A methionine lies exposed among polar and charged residues on a helical face of the target, the CRISPR type III A-associated protein Csm2 from Candidatus Curtissbacteria. Variants of an 80-residue minibinder against this face were each compared with the best design so far, the current lead. All structures and outcomes came from computational prediction of the interface rather than from measurement.

Target sequence: MKSPVNVKDRVMDISVNLARVANWAADSYEQKEKLINFFLEQTEGYIKEVRQSKVSEDFEPVLAKFIREFKRLKSAKIQKNKNDWAEKAMTWGNILTHTAKLA

Starting binder sequence: MSSLAKILFYKLYYFAFNLGRSLKKRGINTPEAIKLVAAIKKVFDQPSPTEKQLKKQIKKLKKFAKKNGLPEVFKDGEDD

Structure prediction before any mutation:
């Protein structure tokens, strides 16, 4: 049964996940690789929920840009450039945290 | 976890991430720094840290960063 979605709360769930995986990628990639992948999959699910929801006009361009950049993050080989990957993931967590109120 | 708790949890993650990079870049490995990082990780290990715990830990992190001249910890985040 489908539960009602609080879109702003779900955007914050995405932000928390991005921050979590960024910290693991930077400091503990080899130990946390499976967990990073798990939370990236969970985040993709949250993104789908947000996309299926009605969001404000001010948030739509933020969401569209994030979806494009998240696809790049998910397809990237983290171990090739762990710190750069982590920095990008944390940057988007920050953007979404500060724009969640617009959703 | 409440909406405010999620925001505070994210802020603690964000500032902790920047702190770790700052300590590494500057070569700071004092007992005080080690103790702070350990305390933050302890909060992250809790399934549902309270708003009070998160606010307290963020305050300690901000105080440490200001004392040690680490402004990069607060970039693009909420500063005091």

The starting binder docked mainly through its first helix. Its Phe9, Tyr10, Tyr13, Tyr14 and Phe17 formed an aromatic strip, flanked by salt bridges from Lys6 to target Asp9 and Asp13 and from Arg21 to target Glu87.

In round 1, when Y14R and F17D were made, binding was predicted to be poorer. Binder Tyr14 and Phe17 had both rested on target Met90, and the variant could not be placed reliably. Charged side chains probably made poor partners for the methionine, although neither mutation was tested alone.

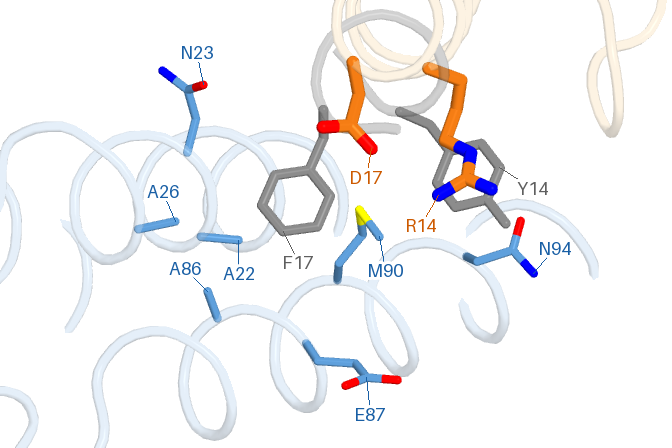
F17D and Y14R near target Asn23, Met90 and Asn94, with old side chains in gray, new ones in orange and target residues in blue. The close-ups each come from a single predicted structure, whose polar contacts are dashed; some don't hold up in repeat predictions, and the text doesn't count them.

In round 2, the binder bearing Y10S and F17V was expected to engage the target about as tightly as the current lead. Binder Ser10 replaced broad tyrosine packing with hydrogen bonds to target Ser15 and Thr97, while Val17 retained only target Met90. The binder shifted and its Ser3 bonded to target Asp9, possibly offsetting the lost surface. The starting design remained the lead.

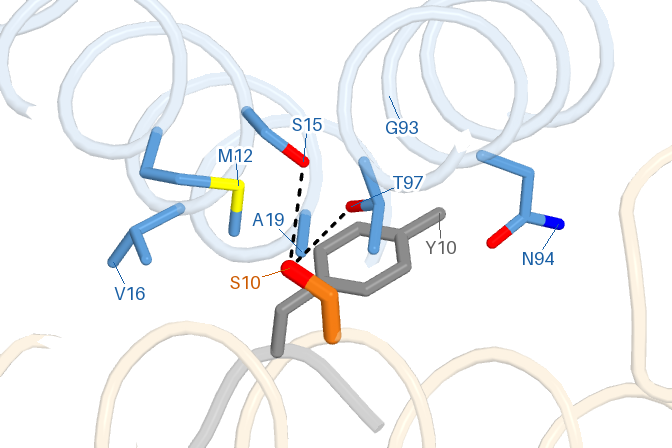
Y10S near target Ser15, Asn94 and Thr97.

In round 3, Y13F, F17L and D76P together were predicted to reduce affinity, and no dependable docking emerged. Binder Tyr13 and Phe17 had both contacted target Asn23, and the backbone of loop residue Asp76 had bonded to target Asn94. Altered packing or a proline-constrained loop could have been responsible.

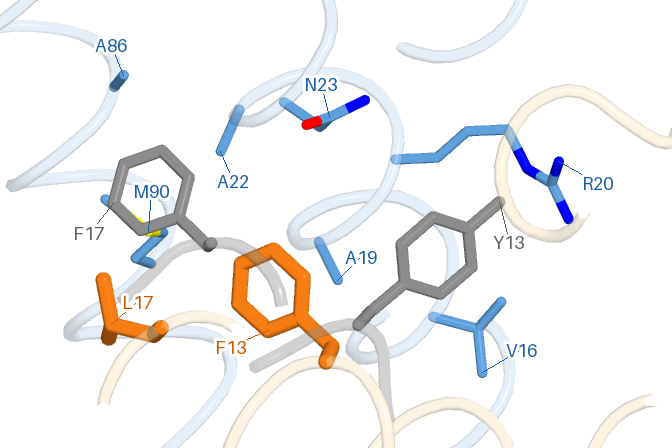
Y13F and F17L near target Arg20, Asn23 and Met90.

For F44L, in round 4, the prediction was a large improvement, and this variant became the lead. Neither side chain at this position in the binder's second helix contacted the target consistently. Binder Tyr13 gained a hydrogen bond to target Arg20, suggesting an indirect effect, but the contacts did not explain the size of the gain.

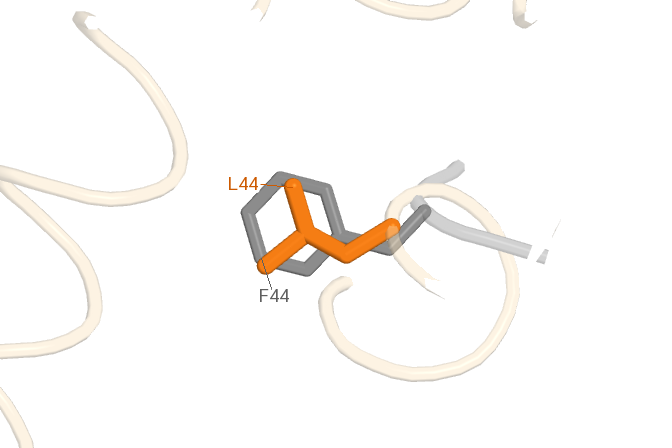
F44L, with no target residue near enough to be drawn.

With F17V made alone in round 5, modelled binding was far poorer. Binder Phe17 had spanned target Ala22, Asn23, Ala86, Glu87 and Met90, whereas the variant had no well-defined placement. Valine was probably too short to bridge these helices, a shortfall that the accompanying Y10S and shifted docking may have masked in round 2.

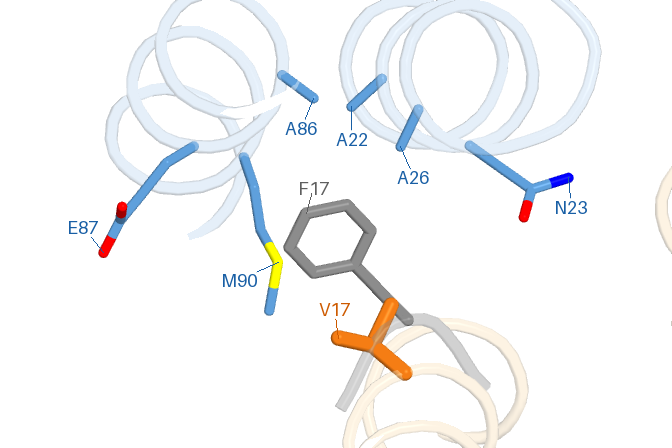
F17V near target Ala22, Asn23, Ala86 and Met90.

In round 6, the binder carrying Y10V and Y14L was predicted to bind less tightly than the current lead. Binder Val10 touched target Ser15, Val16 and Ala19 but lacked the tyrosine's reach to Gly93, Asn94 and Thr97. Binder Leu14 kept target Met90 and also lost Asn94, so weaker contact with that asparagine may have contributed.

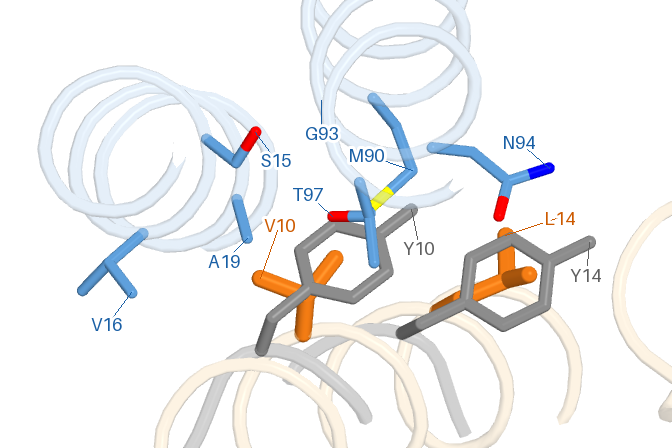
Y10V and Y14L near target Ser15, Met90 and Asn94.

In round 7, Y14L and D76G were predicted to enhance affinity, and both were carried forward. Binder Leu14 again lay against target Met90, while Gly76 formed a backbone hydrogen bond to target Asn94, which Asp76 had only grazed in the preceding lead. Glycine's flexibility may have helped the loop settle, but the contributions were not separated.

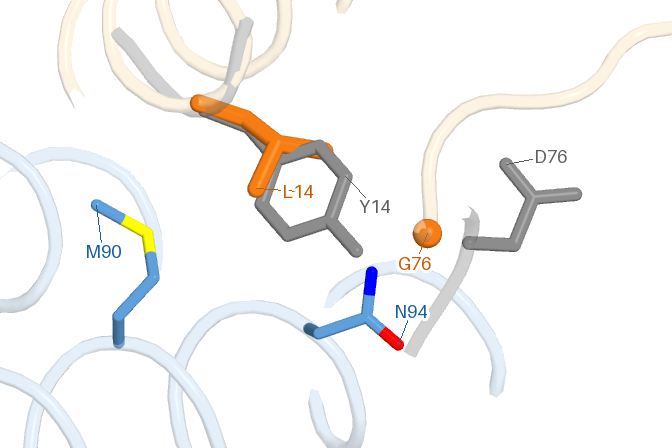
Y14L and D76G near target Met90 and Asn94.

The computed result for Y10V alone, in round 8, was a decline from the current lead. Binder Val10 stayed beside target Ser15, Val16 and Ala19, giving up hydrogen bonds to Asn94 and packing against Gly93 and Thr97. In this background, which retained binder Tyr13, the long, hydroxyl-bearing side chain apparently served better.

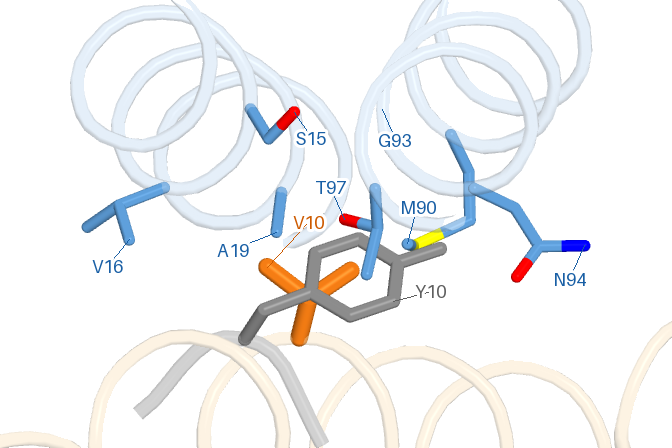
Y10V near target Ser15, Val16, Asn94 and Thr97.

When S3Y, K6Y and F9W were introduced in round 9, binding was expected to be much poorer. Binder Ser3 had brushed target Asp9, Lys6 had paired with target Asp9 and Asp13, and Phe9 had covered target Val16. The variant's orientation was uncertain. Losing the positive charge beside the acidic patch, or adding bulk, could explain the result.

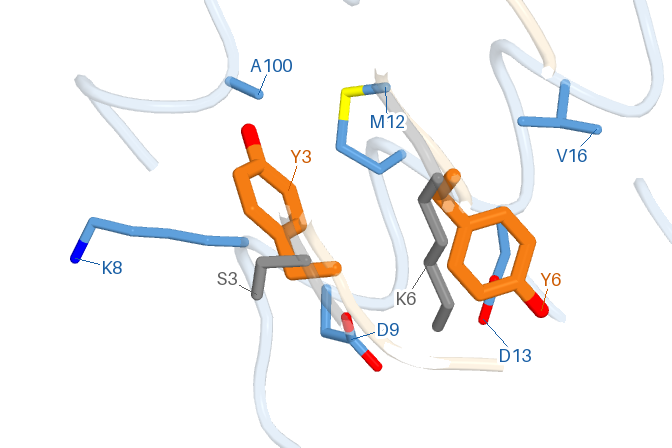
K6Y and S3Y near target Asp9, Met12 and Asp13, with the variant laid onto the earlier design's pose.

In round 10, the binder bearing Y10V, Y13L and K25E was modelled as binding far less tightly than the current lead. Binder Val10 again lost target Asn94, and Leu13 kept target Ala19 and Asn23 but lost the hydrogen bonds to Arg20 and Asn23. Binder position 25 made no stable contact either way. The losses at the two tyrosine positions may have compounded each other.

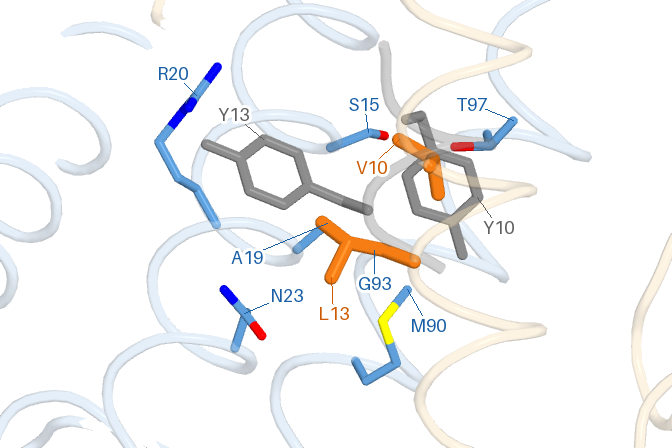
Y10V and Y13L near target Ser15, Ala19, Arg20 and Asn23.

In round 11, Y10V, Y13G and R21K were predicted to raise affinity, and all three entered the lead. Binder Val10 packed against target Ser15 and Val16, Gly13 kept a backbone hydrogen bond to target Asn23, and Lys21 paired with target Glu87, whereas Arg21 had most recently paired with Asp27. Since Y10V alone had been unfavorable, its effect appeared to depend on its companions. Removing the side chain at position 13 may have let the binder sit differently against the target.

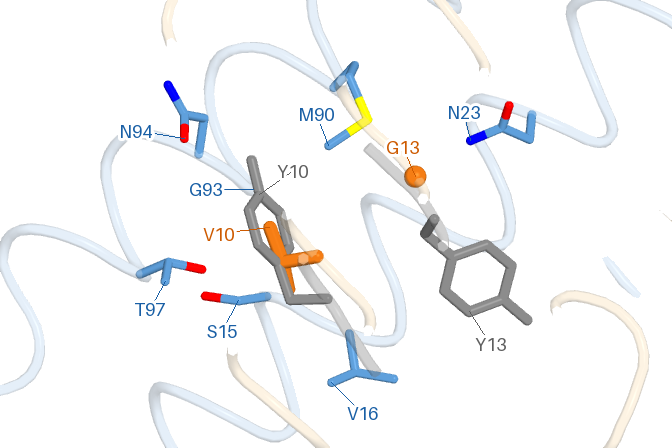
Y10V and Y13G near target Ser15, Val16 and Asn23.

For G13M, L14F and K41Y, in round 12, predicted affinity declined. Binder Met13 reached target Ala19, Asn23 and Met90, and Phe14 added target Asn94. On the binder's second helix, however, Tyr41 traded a salt bridge with target Asp27 for packing against Asn23, and Asp45 lost its hydrogen bond to target Trp24. The added packing apparently did not repay these polar losses.

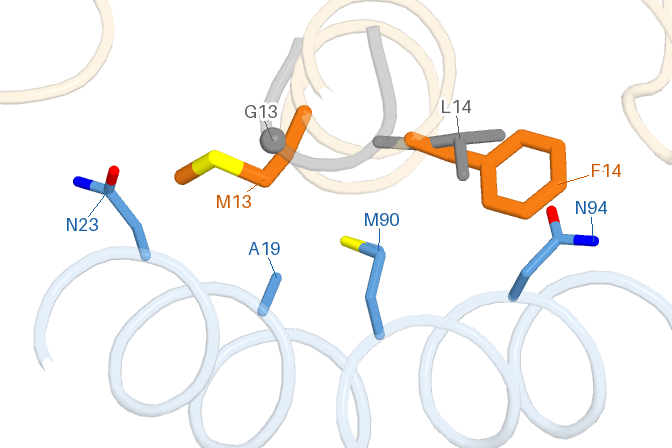
G13M and L14F near target Ala19, Asn23, Met90 and Asn94.

With K21E, L44Q and D45I made in round 13, predicted binding was comparable, and the lead was unchanged. Binder Glu21 exchanged the salt bridge to target Glu87 for a hydrogen bond to Asn83, and Gln44 preserved the backbone bond to target Arg20. Binder Ile45 lost the bonds to target Trp24 and Lys32. These polar links thus seemed dispensable in this combination.

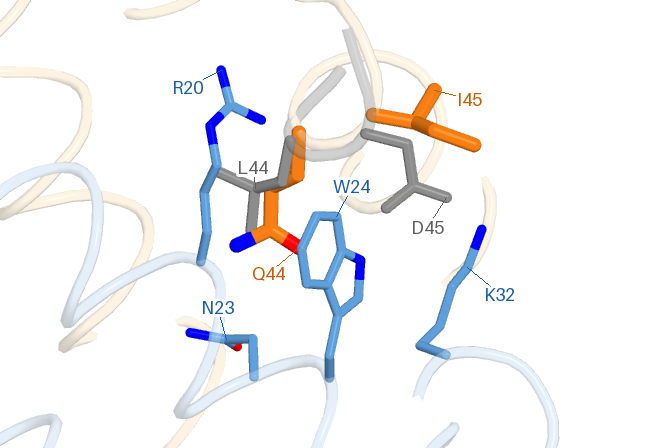
D45I and L44Q near target Arg20, Trp24 and Lys32.

In round 14, the binder carrying G13F was expected to engage the target less tightly than the current lead. The new ring contacted target Ala19, Arg20 and Asn23, but binder Met1, Phe9 and Asp45 lost target Val16, Ala19 and Trp24, respectively. Bulk here, although accommodated in the earlier Tyr10 leads, probably disturbed the fit adopted with Val10.

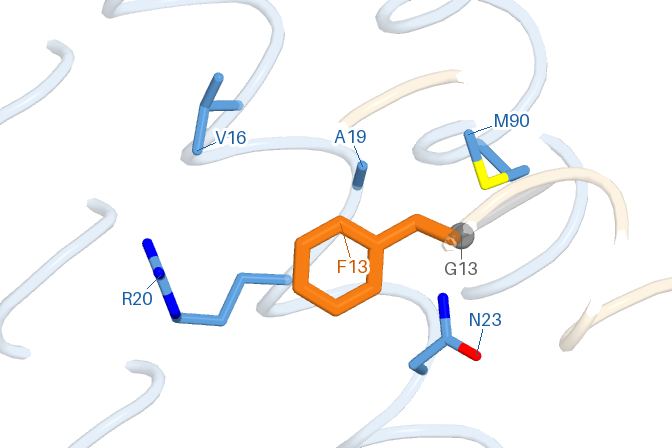
G13F near target Ala19, Arg20 and Asn23.

In round 15, I7Y and K52E were predicted to preserve affinity and were not retained. Binder Tyr7 lay against target Thr97 as isoleucine had, and position 52, in the third helix, had no persistent target contact. The salt bridge from binder Lys41 to target Asp27 disappeared without evident cost.

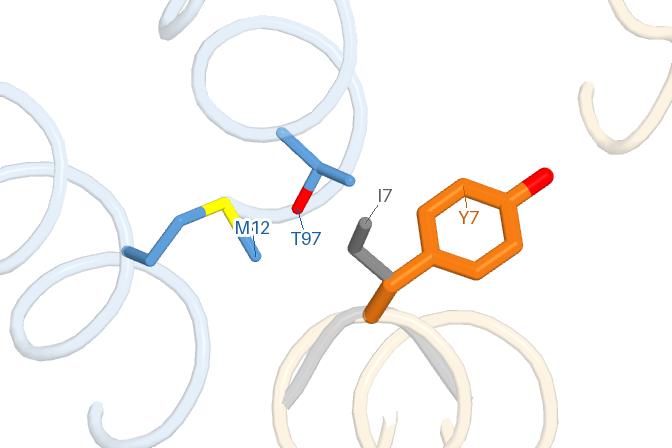
I7Y near target Met12 and Thr97.

The prediction for L44Y, in round 16, showed no clear departure from the current lead, which was kept. Binder Tyr44 packed against target Ala19 and Asn23, but the backbone bonds from positions 44 and 46 to target Arg20 were lost, as were salt bridges to target Asp9 and Asp27. Gains and losses may have cancelled.

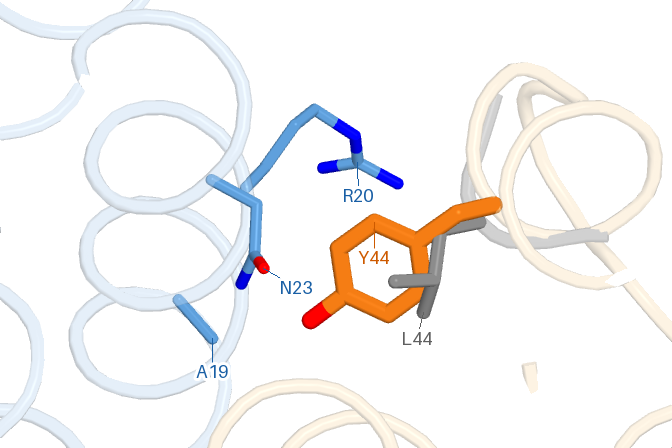
L44Y near target Ala19, Arg20 and Asn23.

When F17I was made in round 17, modelled binding was comparable, and Phe17 stayed in the lead. Binder Ile17 held target Met90 while exchanging Ala26, Ala86 and Glu87 for Ala22 and Asn23. A sufficiently large aliphatic side chain could apparently replace the ring here, although valine had been tested only in earlier backgrounds.

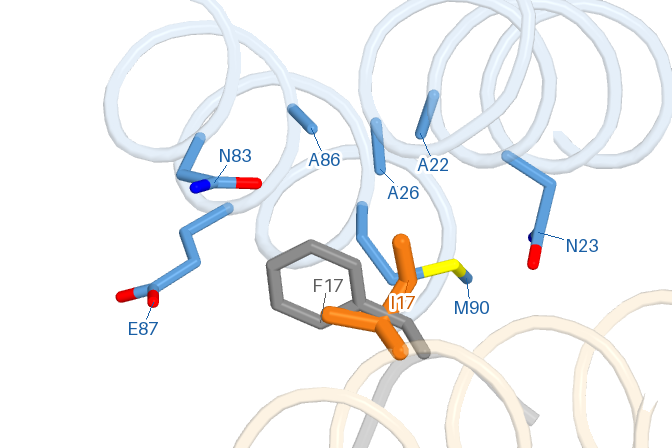
F17I near target Ala22, Asn23, Ala86 and Met90.

In round 18, the binder bearing V10Y, D45I and Q46E was predicted to bind less tightly than the current lead. Binder Tyr10 recovered its hydrogen bonds to target Asn94, but Ile45 merely packed against target Trp24 and Lys32, and Leu44 and Glu46 lacked the backbone bonds to target Arg20. A loosened hold around the second helix was a plausible cause, though no single mutation could be blamed.

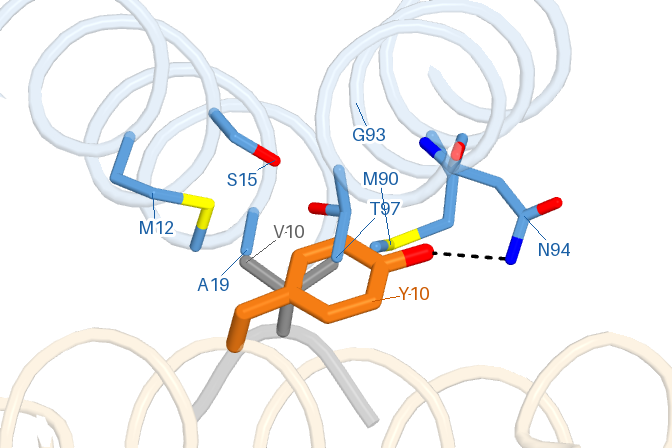
V10Y near target Ser15, Met90, Asn94 and Thr97.

In round 19, Q46E alone was predicted to leave affinity about the same and was not adopted. This binder loop residue still bonded to target Arg20 through its backbone, which probably explained the tolerance. Q46E by itself was therefore unlikely to account for the preceding decline.

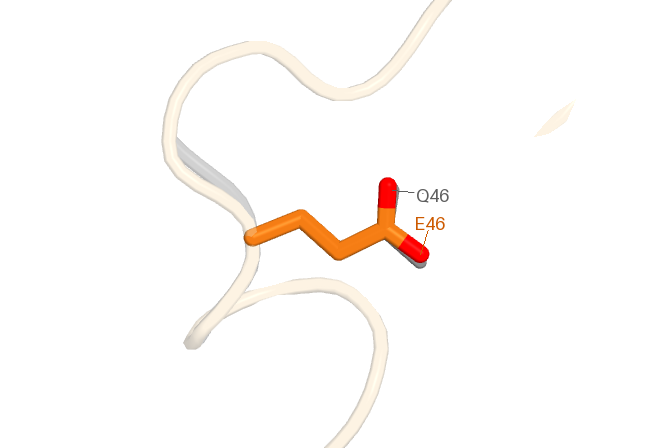
Q46E, with no target residue close enough to be shown.

The best design overall was the lead from round 11, which carried Y10V, Y13G, Y14L, R21K, F44L and D76G. It had a confidently modelled interface and was predicted to bind far better than the starting binder.

Final binder sequence: MSSLAKILFVKLGLFAFNLGKSLKKRGINTPEAIKLVAAIKKVLDQPSPTEKQLKKQIKKLKKFAKKNGLPEVFKGGEDD

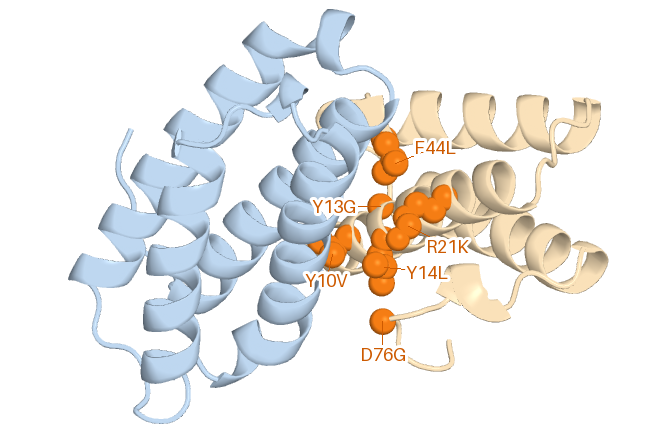
The whole final complex, with the target in pale blue, the binder in pale orange and side chains that differ from the start as orange spheres.

Taken together, the predictions favored a binder whose first helix laid hydrophobic side chains over target Val16 and Met90. Binder Phe9 and Val10 served the former, and Leu14 with phenylalanine or isoleucine at position 17 served the latter. Binder positions 10 and 13 appeared coupled: tyrosine was preferred to valine at 10 while Tyr13 was present, but the best arrangement combined Val10 with Gly13 and Lys21. Every lead kept Lys6 opposite target Asp9 and Asp13.

Around this core, the predictions strongly favored leucine over phenylalanine at binder position 44. Backbone hydrogen bonds ran from binder positions 44 and 46 to target Arg20 and from Gly76 to target Asn94, while the salt bridges from binder Lys21, Lys41 and Asp45 appeared more expendable. The predictions argued against bulk at position 13 alongside Val10 and against an uncompensated valine at 17. On the evidence of combined mutations only, they also disfavored charged residues facing target Met90 and a cluster of large aromatics that displaced binder Lys6.